The target was a HalOD1 output domain-containing protein from Salinigranum.

Target sequence: MADSDRHAVDGEPRQYSRDTTSPCSHAIVSAVATHLDCSPLDLEPLYLRVDPDALDALVDRQTGDTRTLSVSFGFAGCTVDADRHRIHVARDADTTLPDH

Starting nanobody, numbered sequentially rather than by an antibody scheme: DVQLVESGGGLVQPGGSLRLSCAASGRTFSRYGMGWFRQAPGKEREFVVAINPNGRTYDAVSLEGRFTISRDNAKNTVYLQINSLRPEDTAVYYCASAGRGIIRVVNGPEGYDYWGQGTLVTVSS

Modelled complex:
């Protein structure tokens, strides 16, 4: 029943609000699964891209710290940007890897 | 060899608007975080706005939304739209390109590896 063939250069970013009761790593997997309209179990494991425990510790730490930390990485064919409050997901329209 | 070249600075009156441009070579800007900073005489370099690779933007709360970053991927160019200009906005404005790390500080200079030469914006009556 999904109408997923309507593309006008897809990859429009979407924001997903975070549930403050779950770790950032869990929120990322859920947001990407929702974005791709699939089960979280269909996704590659997050730990292949980032250390989930380190990610949670850094992103979910808050206080009076004025620094804004952003986590940005590729996962499951998407570019993910995460912070304490939101997960921003965009599909990779062109996934040619940069060289080194 | 990443090079960033700002343009569009100049003298403007209070309440005016200005659009700065940052053209890049040596890397595809859509794959890296980009930011604008500014430095007034005698002050430290201050965060203004940033845009991450997937289009998410960040802005300094103290600037009250008067500064907007945008990107034109086809031209490999990043823009800074400055509205409702005030005398305290007088500064050299710098374009910056983020490092390659997965985790980075968005609103501090330490999150950026490449910098332009700056373009001067002067706001006076």
């Amino acid at each position: 029943m999904a109408d997923s063939d309507r593309h006008a250069v897809d990859g429009e970013p979407r924001q997903y609000s975070r549930d403050t009761t779950s770790p950032c790593s869990h929120a990322i997997v859920s947001a990407v699964a929702t974005h791709l309209d699939c089960s979280p179990l269909d996704l590659e494991p997050l730990y292949l891209r980032v250390d989930p425990d380190a990610l949670d510790a850094l992103v979910d730490r808050q206080t009076g710290d004025t620094r804004t930390l952003s986590v940005s990485f590729g996962f499951a064919g998407c570019t993910v940007d995460a912070d304490r409050h939101r997960i921003h997901v965009a599909r990779d329209a062109d996934t040619t890897l940069p060289d080194h | 060899d990443v090079q960033l070249v700002e343009s569009g600075g100049g003298l403007v009156q209070p309440g005016g608007s200005l659009r700065l441009s940052c053209a890049a070579s040596g890397r595809t800007f859509s794959r890296y975080g980009m930011g604008w900073f500014r430095q007034a005489p005698g002050k430290e370099r201050e965060f203004v706005v940033a845009i991450n690779p997937n289009g998410r933007t960040y802005d300094a709360v103290s600037l009250e939304g008067r500064f907007t970053i945008s990107r034109d991927n086809a031209k490999n160019t990043v823009y800074l739209q400055i509205n409702s200009l005030r005398p305290e906005d007088t500064a050299v404005y710098y374009c910056a390109s983020a490092g390659r790390g997965i985790i980075r500080v968005v609103n501090g200079p330490e999150g950026y590896d490449y910098w332009g030469q700056g373009t001067l914006v002067t706001v006076s009556s």

All structures and binding effects described here were inferred by computation, not observed in experiments.

## Variant 1: V106L

V106, in the binder's CDR3, made a backbone hydrogen bond with target T68 and packed against T68 and S70. V106L was predicted to bind worse, and no reliable pose emerged. Valine's compact, β-branched side chain suits an extended strand, and the longer leucine may have fitted this pairing less well.

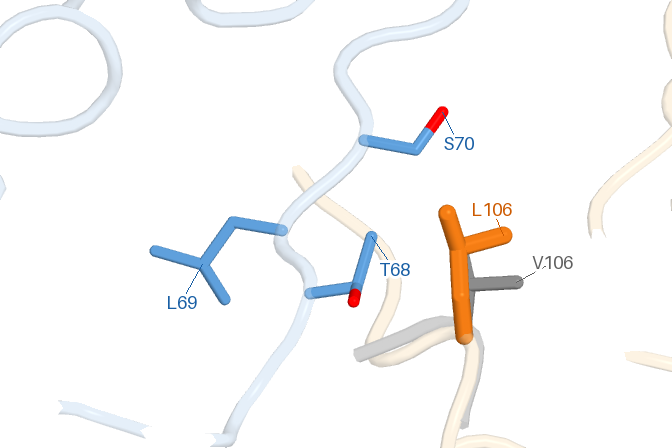
V106L overlaid on the earlier pose beside target T68, L69 and S70, with the old side chain gray, the new one orange and target residues blue. Throughout, dashed lines are the polar contacts of just the one model drawn; only those that persist from model to model count as bonds in the text.

## Variant 2: N107G

Binder N107 hydrogen-bonded to the backbone of target T66 and T68 and to the T68 side chain, and lay against R67 and T68. N107G was expected to reduce affinity. The complex could not be modelled with confidence, perhaps because glycine removed a polar anchor and loosened CDR3.

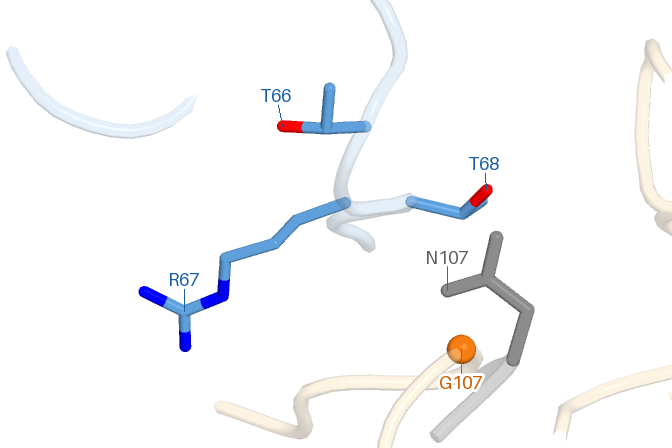
N107G beside target T66, R67 and T68.

## Variant 3: Y58E

In CDR2, binder Y58 rested on target T68 and formed hydrogen bonds with S70 and D81. Predicted binding was worse with Y58E, which gave no dependable pose. Glutamate probably lost the ring's packing while bringing a negative charge toward the target's acidic D81 and D83.

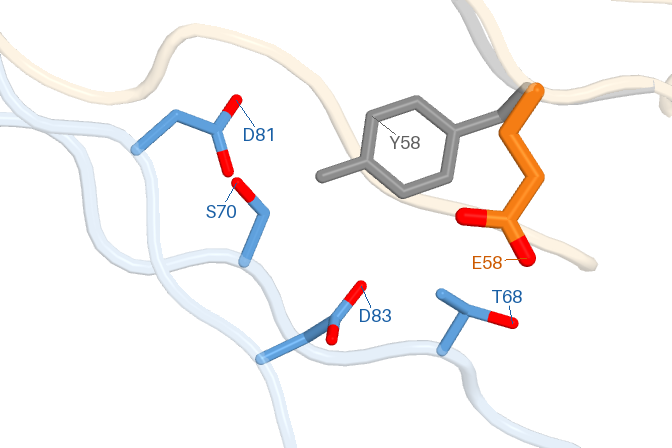
Y58E overlaid on the earlier pose, with target T68, S70, D81 and D83.

## Variant 4: R100I

R100, in the binder's CDR3, had no persistent contact with the target in the starting design. R100I was expected to reduce affinity, and the binder's placement became uncertain. The contacts did not explain this result.

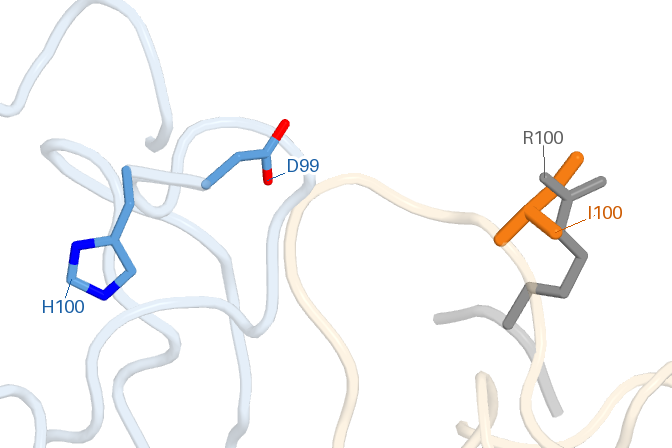
R100I with target D99 and H100.

## Variant 5: V105P

Binder V105 packed against target L69, between two CDR3 residues that paired with the target's backbone. The V105P variant was predicted to bind worse and had no convincing pose. Proline lacks an amide hydrogen and restricts backbone angles, so it likely distorted this strand-like segment.

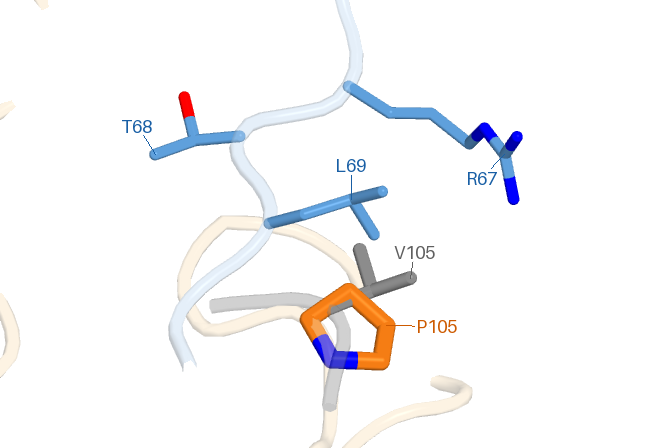
V105P overlaid on the earlier pose, with target R67, T68 and L69.

## Variant 6: N52H

N52, in the binder's CDR2, hydrogen-bonded to target S70 and D81 and also packed against D81. N52H was expected to reduce affinity. No trustworthy arrangement was found; the bulkier imidazole may have been unable to reproduce the amide's hydrogen bonds in the space available.

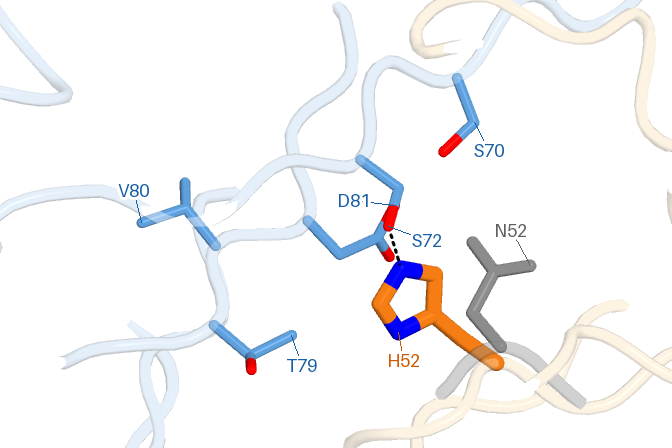
N52H near target S70, S72, T79 and D81.

## Variant 7: R56Y

Binder R56, in CDR2, formed a salt bridge with target D83 and packed on H88, but also lay near the positively charged R86. R56Y was predicted to bind better and became the running best.

The tyrosine packed against target Q15, R86 and H88. Binder Y58 exchanged its hydrogen bond to D81 for one to D83, and binder N54 lost its bond to the H88 backbone. Relief of charge repulsion, together with broader packing, plausibly outweighed the lost salt bridge.

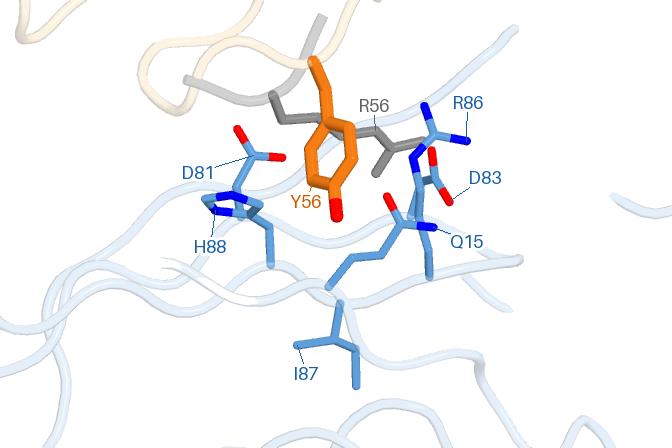
R56Y among target Q15, D83, R86 and H88.

## Variant 8: R104L

Binder R104, in CDR3, met target S70 through a backbone hydrogen bond. Compared with the running best, R104L was predicted to bind worse, and its pose was unresolved. Leucine could in principle make the same backbone bond, so the contacts left the loss unexplained.

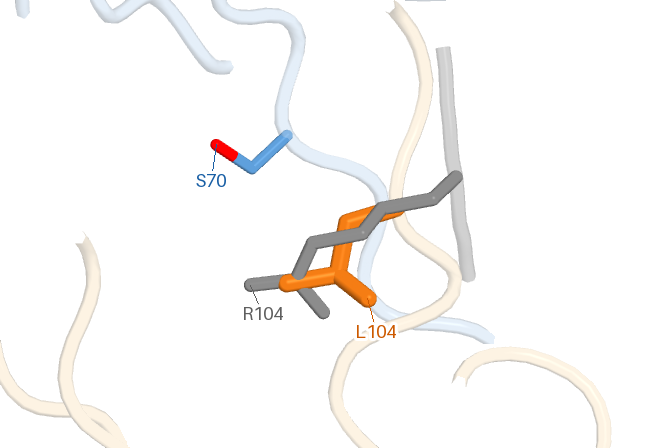
R104L beside target S70.

## Variant 9: T28V

T28, in the binder's CDR1, had no consistent target contact at this stage. T28V was expected to leave affinity about the same and was not kept. Valine likewise made no lasting contact, so exchanging a hydroxyl for a methyl probably mattered little here.

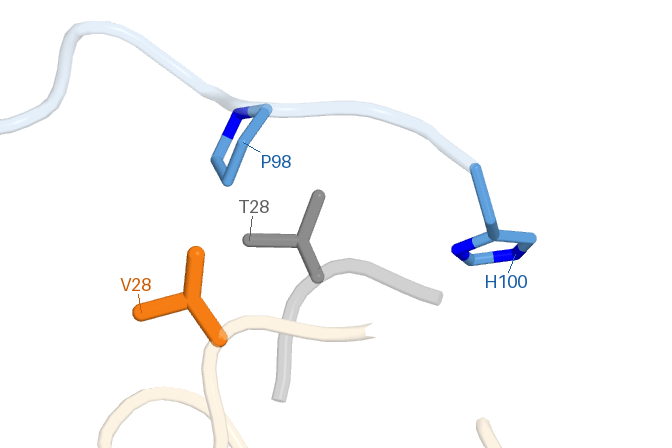
T28V with target P98 and H100.

## Variant 10: N54L

In the running best, binder N54 in CDR2 hydrogen-bonded to target H88 and packed against it. N54L was expected to enhance affinity and was carried forward alongside R56Y.

Leucine reached target P13, T79, H88, V89 and A90. This patch offers considerable nonpolar surface, and covering it was probably worth more than the single hydrogen bond given up.

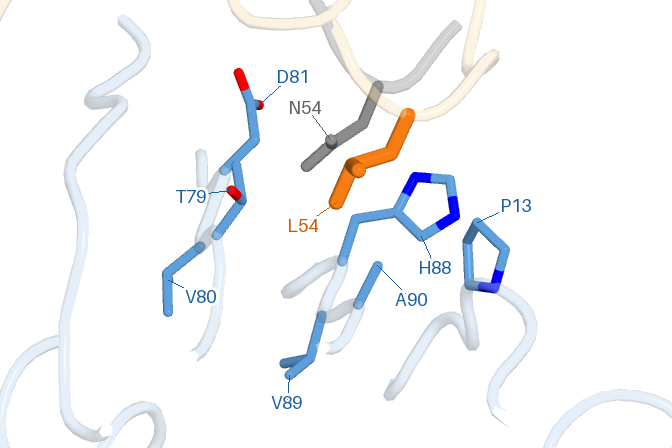
N54L against target P13, T79, H88, V89 and A90.

## Variant 11: L54Q

Binder L54 covered the target patch running from P13 and T79 to H88, V89 and A90. With L54Q, the design was predicted to bind worse, so leucine stayed.

Glutamine packed only against target D81 and H88, and binder N52 stopped packing on D81. Both amides tried at position 54 had now fared worse than leucine, suggesting that nonpolar character mattered more than length.

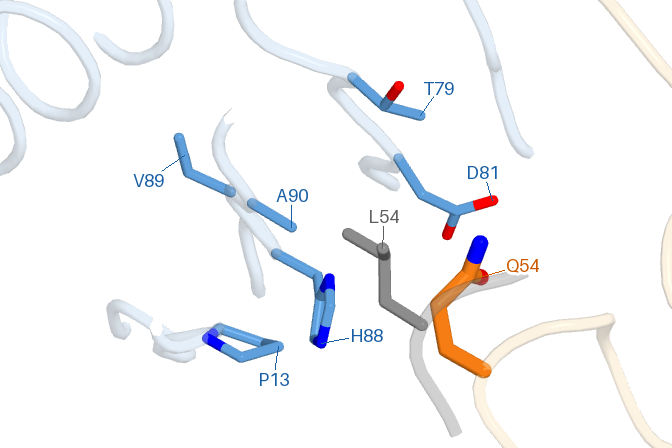
L54Q with target P13, T79, D81, H88 and A90.

## Variant 12: Y56V

Binder Y56 lay against target Q15, R86 and H88. Y56V was expected to reduce affinity and was set aside. Valine retained only the H88 contact, apparently giving up the ring's reach with nothing gained in return.

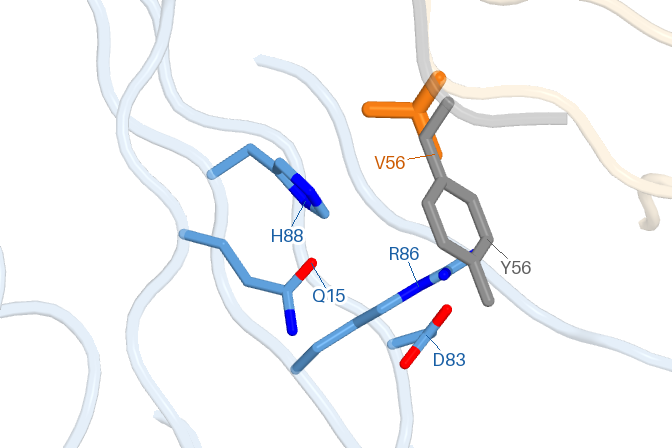
Y56V near target Q15, D83, R86 and H88.

## Variant 13: P53S

P53, in the binder's CDR2, only grazed target S72 and D81. Predicted binding was essentially unchanged by P53S, and proline was retained. Serine merely brushed target T79, suggesting that neither side chain contributed much directly.

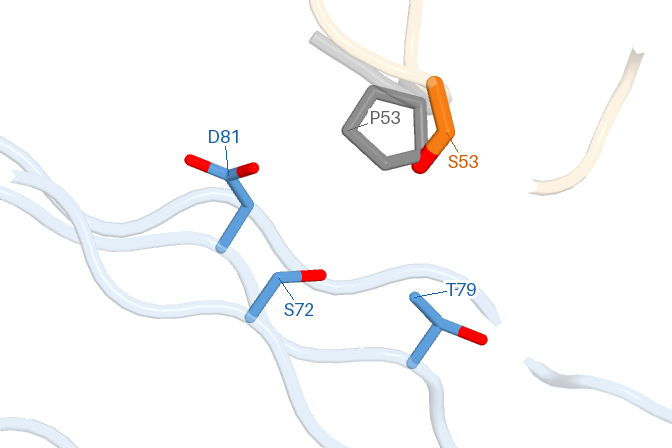
P53S near target S72, T79 and D81.

## Variant 14: Y56P

Position 56 of the binder still held tyrosine, packed against target Q15, R86 and H88. Y56P was predicted to bind better and became the running best, with L54 retained.

Proline packed only on target H88, as valine had, but this time the pose shifted. Binder R31 in CDR1 gained a hydrogen bond to the backbone of target R6 and packed against R6 and H7, while binder N52 lost its hydrogen bond and packing with D81. Proline's constraint on CDR2 may have favored the new orientation, which would place the benefit largely away from the substituted residue.

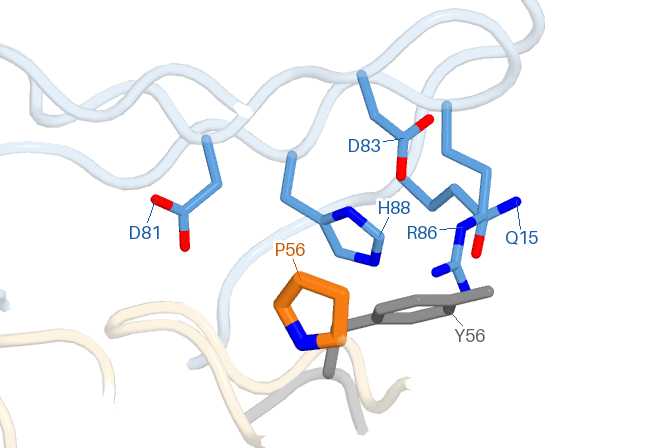
Y56P with target Q15, D81, D83, R86 and H88.

## Variant 15: I102V

Binder I102, in CDR3, packed against target V50 and F73 and made a backbone hydrogen bond with S72. I102V was expected to have little effect on affinity and was not adopted.

Valine preserved all these contacts, so isoleucine's extra carbon seemed dispensable. Elsewhere, binder R100 gained a salt bridge with target D3 and lost its packing on M1.

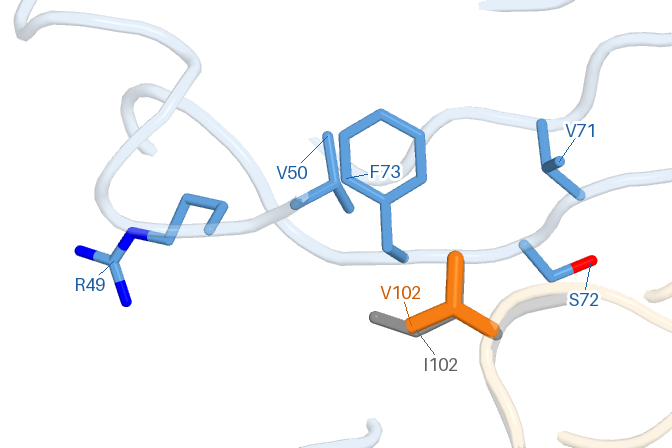
I102V beside target V50, S72 and F73.

## Variant 16: Y32F

In CDR1, binder Y32 packed against target R6. The Y32F variant was predicted to bind about as well as the running best, which stayed in place. Phenylalanine contacted both D3 and R6, while binder R100 lost contact with target M1. The tyrosine hydroxyl appeared to add little.

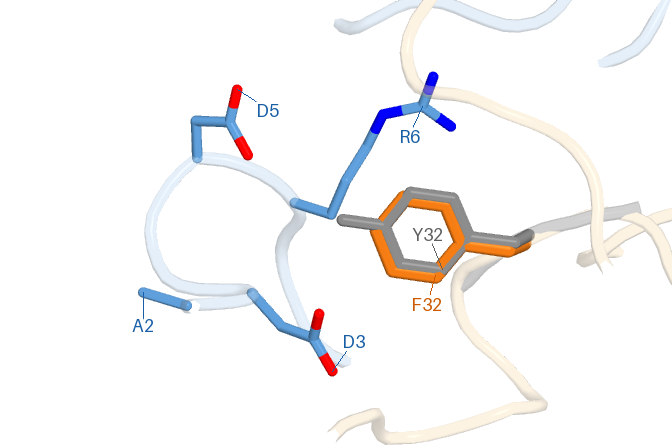
Y32F near target D3 and R6.

## Variant 17: R100N

Binder R100 now engaged the target's N-terminus. It packed on M1, hydrogen-bonded to the A2 backbone, formed a salt bridge with D5 and bonded to R6 through its own backbone. R100N left the expected affinity about the same, and arginine was kept.

Asparagine only packed against target D3. That so much could be lost at no clear cost suggested that these contacts, on a possibly flexible terminus, carried little weight.

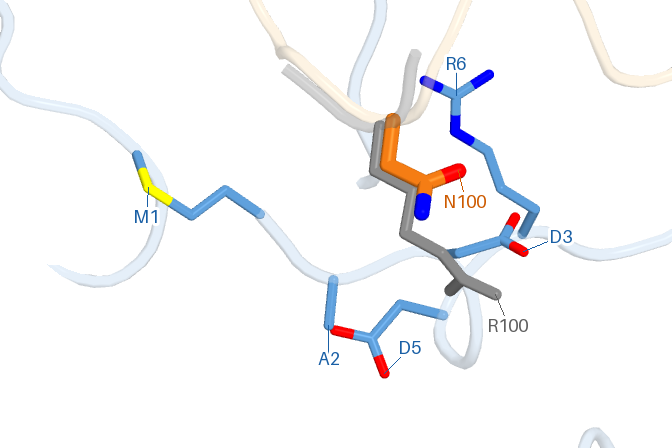
R100N with target M1, A2, D3, D5 and R6.

## Variant 18: R100G

R100G removed the same binder side chain, which touched target M1, A2 and D5. This variant was predicted to bind much like the running best and did not replace it.

Glycine kept just the backbone hydrogen bond to target R6, again implying that the arginine side chain was dispensable in this pose. R100I had been tried in the starting design, so its poorer result was not directly comparable.

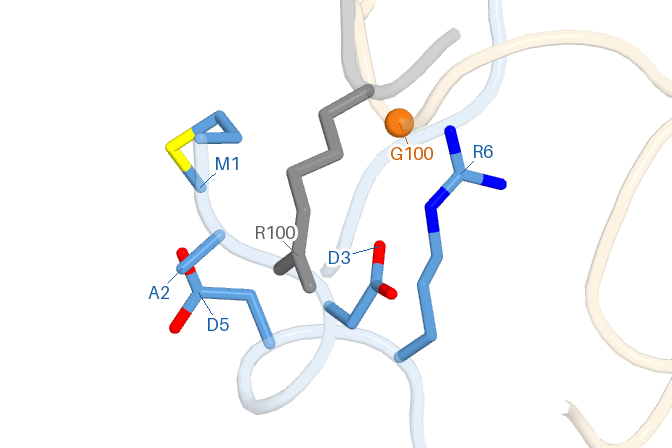
R100G with target M1, A2, D3, D5 and R6.

## What the predictions favored

The best design overall was variant 14, which differed from the starting nanobody by N54L/R56P. It was predicted to bind far better than the start, although its modelled interface was only moderately confident.

Final sequence: DVQLVESGGGLVQPGGSLRLSCAASGRTFSRYGMGWFRQAPGKEREFVVAINPLGPTYDAVSLEGRFTISRDNAKNTVYLQINSLRPEDTAVYYCASAGRGIIRVVNGPEGYDYWGQGTLVTVSS

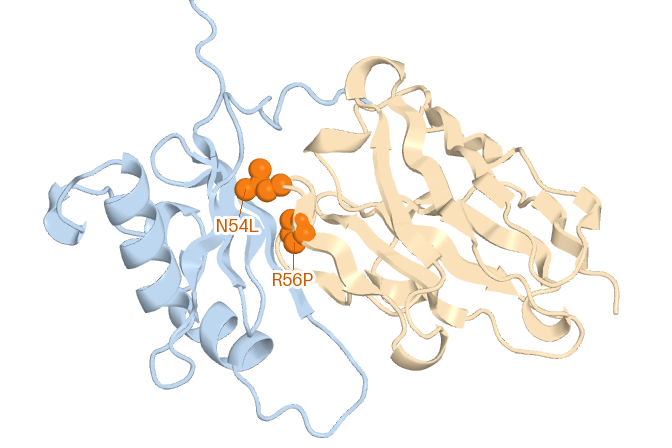
The final complex, with the target pale blue, the binder pale orange and the side chains that differ from the start as orange spheres.

The predictions favored an extended CDR3 whose residues 102, 104 and 106 paired with the backbone of target S72, S70 and T68. Branched nonpolar side chains lined this segment: isoleucine or valine at 102 against target V50 and F73, I103 against L58 and V71, V105 against L69, and V106 against T68 and S70. Binder N107 added polar anchoring at its end.

In CDR2, the models preferred leucine at 54 on the target patch around P13, T79 and H88 to A90, a small amide at 52 beside target S70, and tyrosine at 58 beside T68 and D83. Position 56 did best with proline, followed by tyrosine. Binder R31 contacted the target's N-terminal segment, but was never itself varied. The tested substitutions at 28, 32 and 53, and the later ones at 100, made little predicted difference.

The predictions argued against proline at 105, leucine at 104 or 106, glycine at 107, histidine at 52, glutamate at 58, amides at 54, arginine or valine at 56 and, at least in the starting design, isoleucine at 100. Overall, they favored preserving the CDR3 strand pairing while fitting CDR2 to the neighboring surface with uncharged side chains.